# Nanobody changes against a Kingella kingae DUF6314 protein

The target is the DUF6314 domain-containing protein from Kingella kingae: MCRLLLNQKTIMQTPLKNLWTALSQIQSVQFTAQQSNQTSHGTGTIQVQCNTAEQWIDFHETLIRNQKQRAFDIKRWQFAADHVAFCRYRNGEYESIFRFAYGEQGWQMQQEYWCEPDCYRGELQQQGDSIHLRVQIAGKNKAQIVDYVYTA

The starting nanobody, numbered sequentially rather than by an antibody scheme: QVQLVESGGGLAQAGGSLRLSCAASGRTSSIAFMAWFRQPPGKEREFVAAGFRSGGVTYYADSVKGRFTISRDNAKNTVYLQMNSLKPEDTAVYYCAATGSGGSDDESDYDYWGQGTQVTVSS

In silico complex, binder last:
């Protein structure tokens, strides 16, 4: 079950509690990738797994490639009282890519970029029941924008 | 580097069971995702089952779903494939594969491979 404990509800900021609830209900994703003048679209399903004691939500992603190949990935949303970290699972570790905190203009990255060696910038919005994540990647050999729309 | 060694293959009767093991050695901390593929006689290698080293959801080809179960023992750096209700069409060389990222149905997404273990299911 993905319900927060009472003490977690008391400590965690309201936008983070709202995001937790929305993420816990996600079942699907649509994405649009833009590179140069090329645009591509994809879809996938999300199986959510939660750990309330450690305050994370994992998205087990099954994305459809080439209309018949399935790609499998795991993303972690790691919550704290005042921010959420978006992590990828690589080389046996959950690696934080973006940390978002909620301010006057909505969700904002706490750091301007994450670089290794390509630089990543994330934008997060909650729009009703959907969660929108834009990932911008700027590197020597790639410049890409991927827009993800997660829905229940 | 990572080395993968499969074991547990052999001869089974239709309806029977076998359990394959894949032991990983070397820089095993870099593994994130492990999969089983199989190559039937005269056919291309195909996806069977997979999962993340961290646990959680497991993935299966439609042809084996409900009959095969992938599991892991991280203390032993070993992944298992429990094969129940075996059919002659499950006859193949079974390969273990691993990568440091997420995986796919496509064998080209995997960095490390075992040598394979033969499974033969007679009618």
């Amino acid at each position: 079950m993905c319900r927060l404990l009472l003490n977690q509800k008391t400590i965690m900021q309201t936008p983070l509690k709202n995001l937790w609830t929305a993420l816990s209900q996600i079942q699907s994703v649509q994405f649009t990738a833009q590179q140069s003048n090329q645009t591509s679209h994809g879809t996938g399903t999300i199986q959510v797994q939660c750990n309330t004691a450690e305050q994370w939500i994992d998205f087990h992603e099954t994305l459809i490639r080439n209309q018949k190949q399935r790609a499998f990935d795991i993303k972690r949303w790691q919550f704290a009282a005042d921010h959420v970290a978006f992590c990828r699972y690589r080389n046996g570790e959950y690696e934080s890519i973006f940390r978002f905190a909620y301010g006057e203009q909505g969700w904002q990255m706490q750091q301007e970029y994450w670089c290794e060696p390509d630089c990543y910038r994330g934008e997060l919005q909650q729009q009703g029941d959907s969660i929108h994540l834009r990932v911008q990647i700027a590197g020597k050999n790639k410049a890409q924008i991927v827009d993800y729309v997660y829905t229940a | 580097q990572v080395q993968l060694v499969e074991s547990g293959g052999g001869l089974a009767q239709a309806g029977g069971s076998l359990r394959l093991s894949c032991a990983a050695s070397g820089r095993t901390s870099s593994i994130a995702f492990m999969a089983w593929f199989r190559q039937p006689p005269g056919k291309e290698r195909e996806f069977v089952a997979a999962g993340f080293r961290s646990g959680g959801v497991t993935y299966y080809a439609d042809s084996v779903k409900g009959r095969f179960t992938i599991s892991r023992d991280n203390a032993k750096n070993t992944v298992y494939l429990q094969m129940n209700s075996l059919k002659p069409e499950d006859t193949a060389v079974y390969y273990c594969a691993a990568t440091g990222s997420g995986g796919s149905d496509d064998e080209s997404d995997y960095d490390y491979w075992g040598q394979g273990t033969q499974v033969t299911v007679s009618s």

All structures and binding outcomes here come from prediction, not measurement.

## F52Y, R53K and D105L

Problem: Would F52Y, R53K and D105L disrupt binding to the target?

Solution: Yes, predicted binding is severely disrupted, so the starting design remains the current lead. In CDR3, D105 forms a salt bridge with target R70 and hydrogen-bonds its side chain to that residue's backbone. Leucine can do neither, though the bond between the two backbones survives. In CDR2, Y52 gains hydrogen bonds to the target backbone at D73 and I74 but leaves F72, while position 53 stays peripheral. The lost polar contacts are a plausible cause, though no change is isolated.

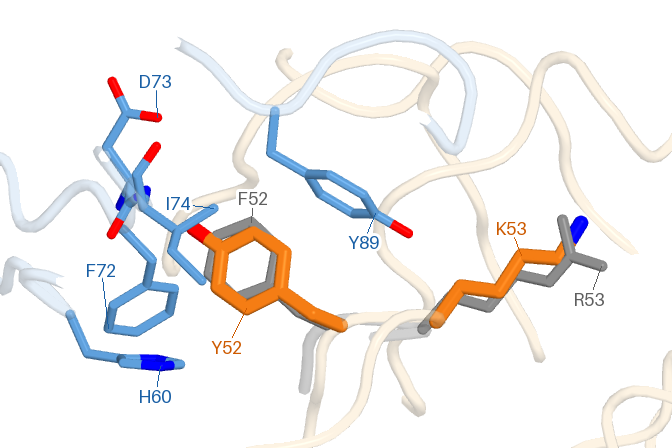
F52Y and R53K near target F72, D73, I74 and Y89, with old side chains gray, new ones orange and target residues blue. Here and below, any dashes link polar atoms that lie close in one sampled model; the text counts only contacts that most of the models share.

## G56R and S104L

Problem: Good or bad for binding: G56R with S104L?

Solution: Very bad, by prediction, and both are dropped. In the current lead, G56 of CDR2 grazes target Q49 and H60, and S104 of CDR3 rests on target A71. The variant cannot be placed reliably on the target, so there are no new contacts to inspect. Crowding by the larger side chains is only a guess.

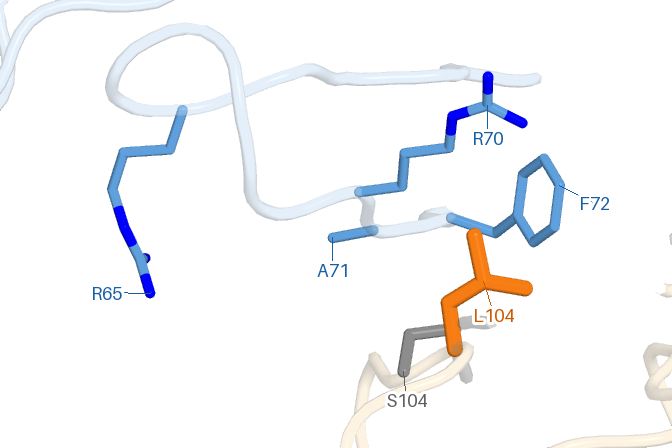
S104L near target R65, R70, A71 and F72.

## S54P, G102R and D105T

Problem: Does the variant with S54P, G102R and D105T retain, exceed or fall short of the current lead's binding?

Solution: It exceeds it in the prediction and becomes the current lead. T105 gives up the salt bridge but keeps both hydrogen bonds to the backbone of target R70, adding a bond to target Q69 and contact with F72. In CDR3, R102 lies against target A71 and D73, despite the nearby positive charge of target R65. In CDR2, P54 still touches target Y89 but loses the hydrogen bonds to Y89 and Y94. The added CDR3 packing may outweigh these losses, though the credit cannot be divided.

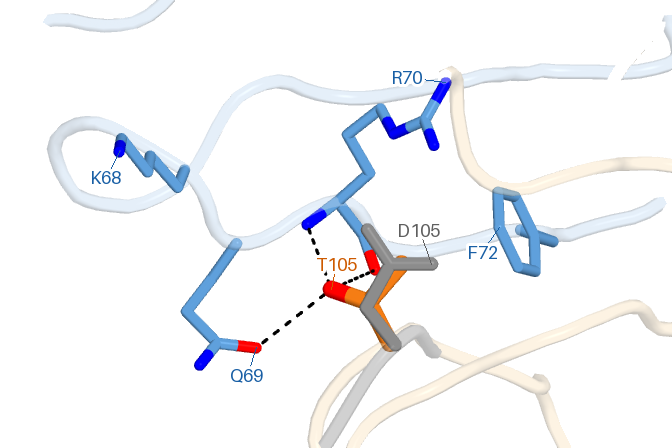
D105T near target Q69, R70 and F72.

## T105K and D106S

Problem: Would the variant with T105K and D106S outcompete the current lead for the target?

Solution: No, it is predicted to lose by a wide margin. K105 puts a positive charge beside target R70 and loses threonine's side-chain hydrogen bonds to target Q69 and the R70 backbone. Its CDR3 neighbor, now S106, also lets go of Q69. Repulsion and missing bonds probably loosen this stretch together.

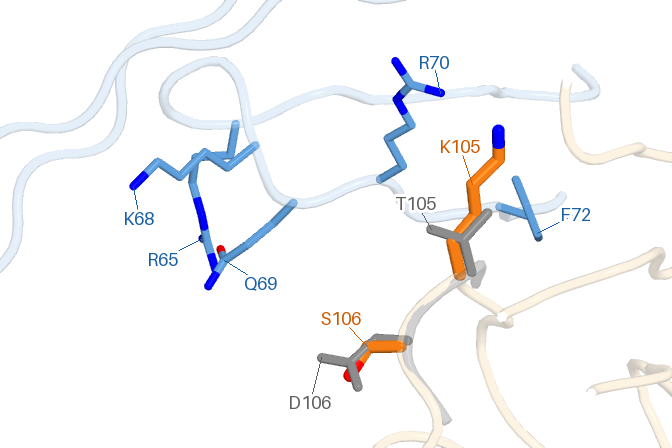
T105K and D106S near target R65, Q69, R70 and F72.

## F52V, S101G and G103S

Problem: Would F52V, S101G and G103S disrupt binding?

Solution: Yes, modelled binding weakens. Binder F52 spans target H60, I74 and Y89, whereas the shorter valine reaches only I74. In CDR3, G101 loses most of the contact with target R90, while S103 keeps its backbone bond to target F72 and now presses against that residue. Reduced packing is a reasonable explanation, but any of the three changes could contribute.

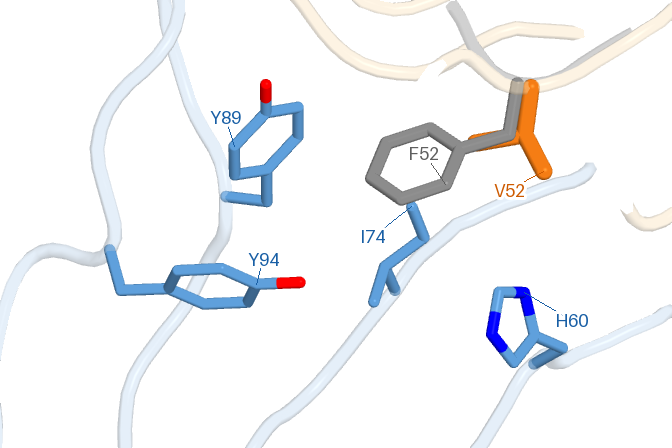
F52V near target H60, I74 and Y89.

## S29A, Y59F and S104R

Problem: Good or bad for binding: S29A, Y59F and S104R?

Solution: Bad, according to the prediction. A29 in CDR1 stays marginal, F59 in CDR2 still meets target F72, and R104 still meets target A71, so the direct contacts explain little. Elsewhere, binder T105 and D106 lose their hydrogen bonds to target Q69, which may reflect a shift in CDR3.

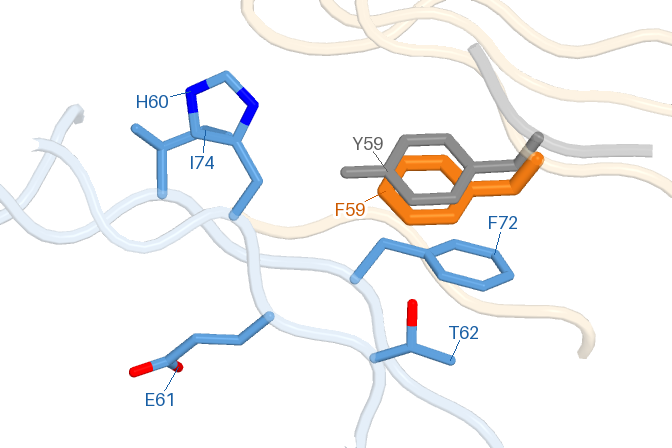
Y59F near target H60, T62 and F72.

## S29T and R102Y

Problem: Does the variant with S29T and R102Y retain, exceed or fall short of the current lead's binding?

Solution: It retains about the same predicted binding, and the current lead stands. Y102 keeps the contacts with target A71 and D73 and replaces the like-charge encounter with target R65 by a hydrogen bond. T29 gains a backbone bond to target G92. These gains may be offset as binder S30, A32 and F52 lose contact with target N91, Y89 and H60, respectively.

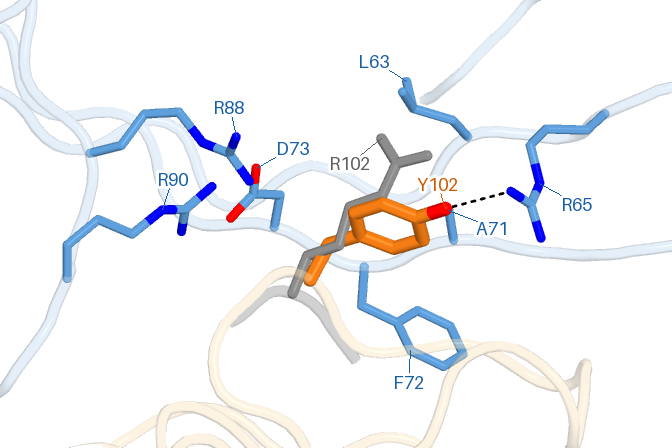
R102Y near target R65, A71 and D73.

## S29T, S30H and G103V

Problem: Would the variant with S29T, S30H and G103V outcompete the current lead?

Solution: No, it is expected to lose heavily. The two CDR1 positions keep much the same contacts. V103 retains the backbone bond to target F72 but sets a branched side chain against that residue, and binder F33 and A50 lose touch with it. Valine may disturb the packing around F72 or strain a loop shape that suits glycine. A new salt bridge from binder D62 to target R70 does not rescue the variant.

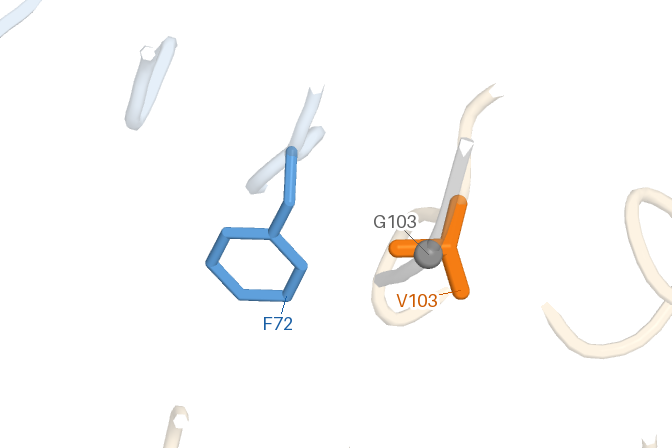
G103V beside target F72.

## A50F and S104E

Problem: Would A50F and S104E disrupt binding?

Solution: Yes, computed binding is weaker. E104 trades contact with target A71 for a salt bridge with target R65. In CDR2, F50 meets target F72 as alanine does, but framework F47 loses that contact, and binder F33 leaves target I74. The extra ring may crowd an aromatic cluster that is already full.

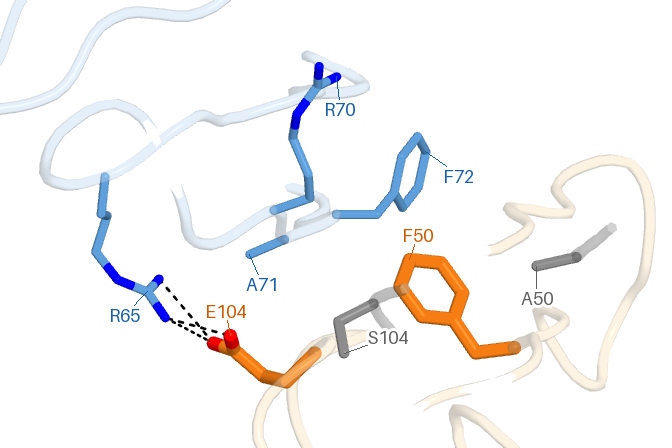
S104E and A50F near target R65, A71 and F72.

## R53L, Y59Q and S104A

Problem: Good or bad for binding: R53L, Y59Q and S104A?

Solution: Bad, with a large predicted loss. L53 cannot make the hydrogen bond that R53 offers target Y89 in the current lead, and A104 only brushes target A71. Q59 bonds to target T62 and still touches F72, but without an aromatic ring. Several weakened contacts may add up.

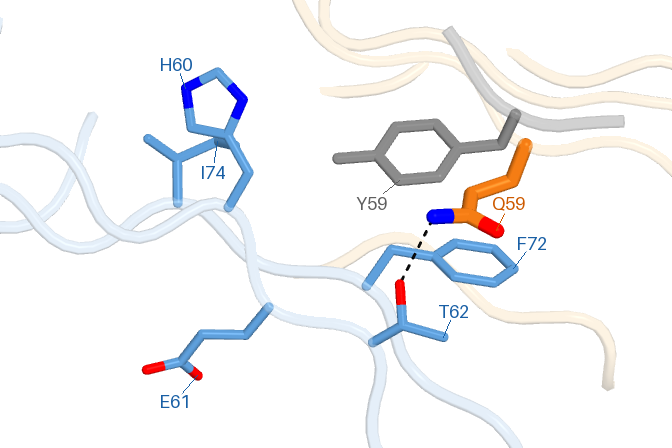
Y59Q near target H60, T62 and F72.

## G100N and D109A

Problem: Does the variant with G100N and D109A retain, exceed or fall short of the current lead's binding?

Solution: It is predicted to retain it, and neither CDR3 change is carried forward. N100 preserves the backbone bond to target N91 and adds some packing there. Position 109 has no lasting target contact in either design. Both positions seem tolerant, perhaps because the one hydrogen bond they supply needs no side chain.

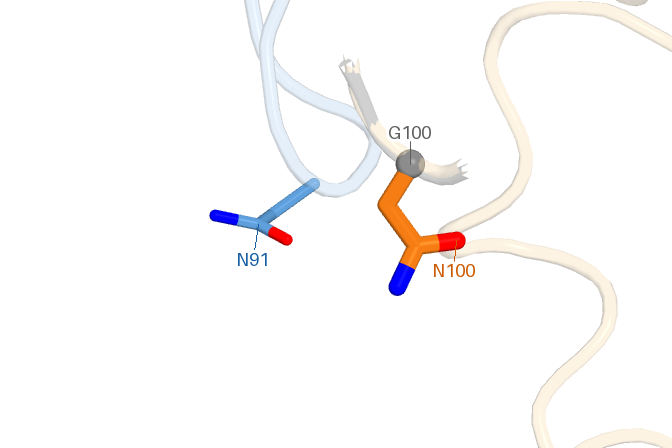
G100N beside target N91.

## S101E and D109A

Problem: Would the variant with S101E and D109A outcompete the current lead?

Solution: Plausibly not; they look evenly matched in the prediction, so the current lead stays. E101 adds a salt bridge to its contact with target R90, and position 109 remains disengaged. Binder R102 pairs with target D73 but also approaches the positive R90, while binder T105 and D106 lose their bonds to target Q69. Gains and losses appear to cancel.

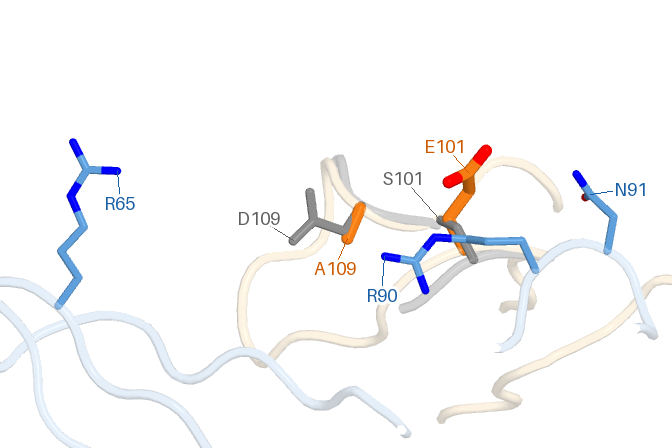
S101E and D109A near target R65, R90 and N91.

## P54L and R102M

Problem: Would P54L and R102M disrupt binding?

Solution: No, modelled binding looks undisturbed, though neither change is kept. L54 extends its contacts from target Y89 to Y94. M102 removes the positive charge near target R65 and stays on D73, but loses A71. Since tyrosine also serves at binder position 102, packing there may matter more than charge.

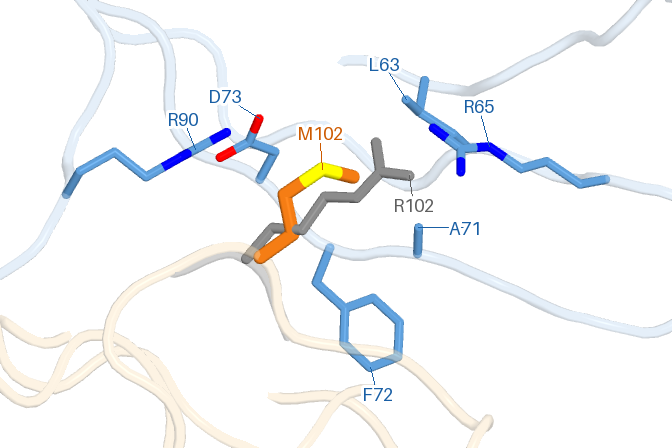
R102M near target R65, A71 and D73.

## F33Y and T105D

Problem: Good or bad for binding: F33Y with T105D?

Solution: Neither, by prediction, and the current lead is unchanged. In CDR1, Y33 stays on target F72 and trades contact with target I74 for packing and a hydrogen bond at D73. D105 restores the salt bridge with target R70 but gives up F72 and the hydrogen bond to Q69. Aspartate and threonine side chains both bond to the R70 backbone, which may be what separates them from leucine and lysine.

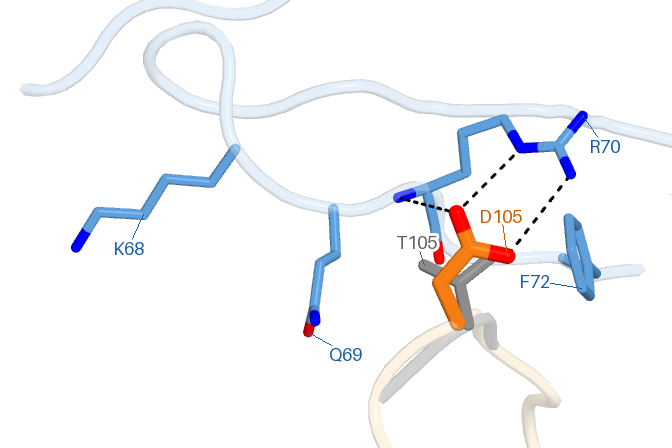
T105D near target Q69, R70 and F72.

## R53W and V57F

Problem: Does the variant with R53W and V57F retain, exceed or fall short of the current lead's binding?

Solution: It is predicted to exceed it, and both changes are kept. In CDR2, V57 touches only target H60, whereas F57 reaches F72 as well. Nearby, binder G56 gains a backbone bond to target H60, and binder Y59 gains contact with target T62 and a hydrogen bond to R70. W53 loses the bond to target Y89 and finds no stable partner. The contacts point toward F57, although neither change is tested alone.

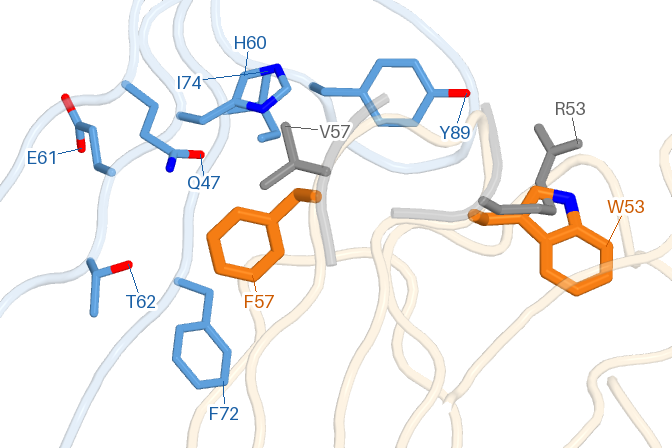
V57F and R53W with target H60, T62, F72 and Y89.

## The design with R53W, S54P, V57F, G102R and D105T

The best design overall has a confidently modelled interface and is predicted to bind far better than the start.

Its sequence: QVQLVESGGGLAQAGGSLRLSCAASGRTSSIAFMAWFRQPPGKEREFVAAGFWPGGFTYYADSVKGRFTISRDNAKNTVYLQMNSLKPEDTAVYYCAATGSRGSTDESDYDYWGQGTQVTVSS

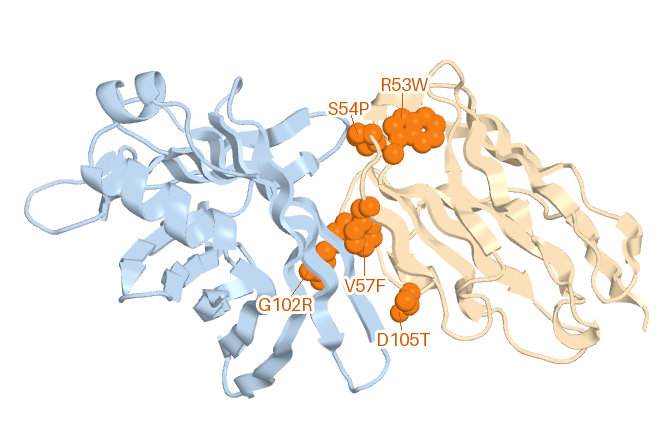
The whole final complex, with the target pale blue, the binder pale orange and side chains that differ from the start as orange spheres.

## What this target wants from a binder

Every variant combines changes, so preferences at single positions are inferences. The predictions favor a largely aromatic surface around target F72, built from binder F33, F47, F57 and Y59 with a small A50. Binder F52 extends it over target I74 and Y89. Variants that replace F52 or Y59, or enlarge A50, all fare worse.

They also favor a CDR3 that pairs backbone to backbone with the target: binder G100 with N91, G103 with F72, and T105 with R70. Position 105 suits threonine or aspartate, short polar side chains that add a second bond to the R70 backbone. Leucine or lysine there is best avoided, as is replacing binder G103 or S104.

Binder positions 54, 100, 102 and 109 look more permissive. Extra salt bridges bring no predicted gain in these variants, so preserving the aromatic packing and backbone pairing comes first.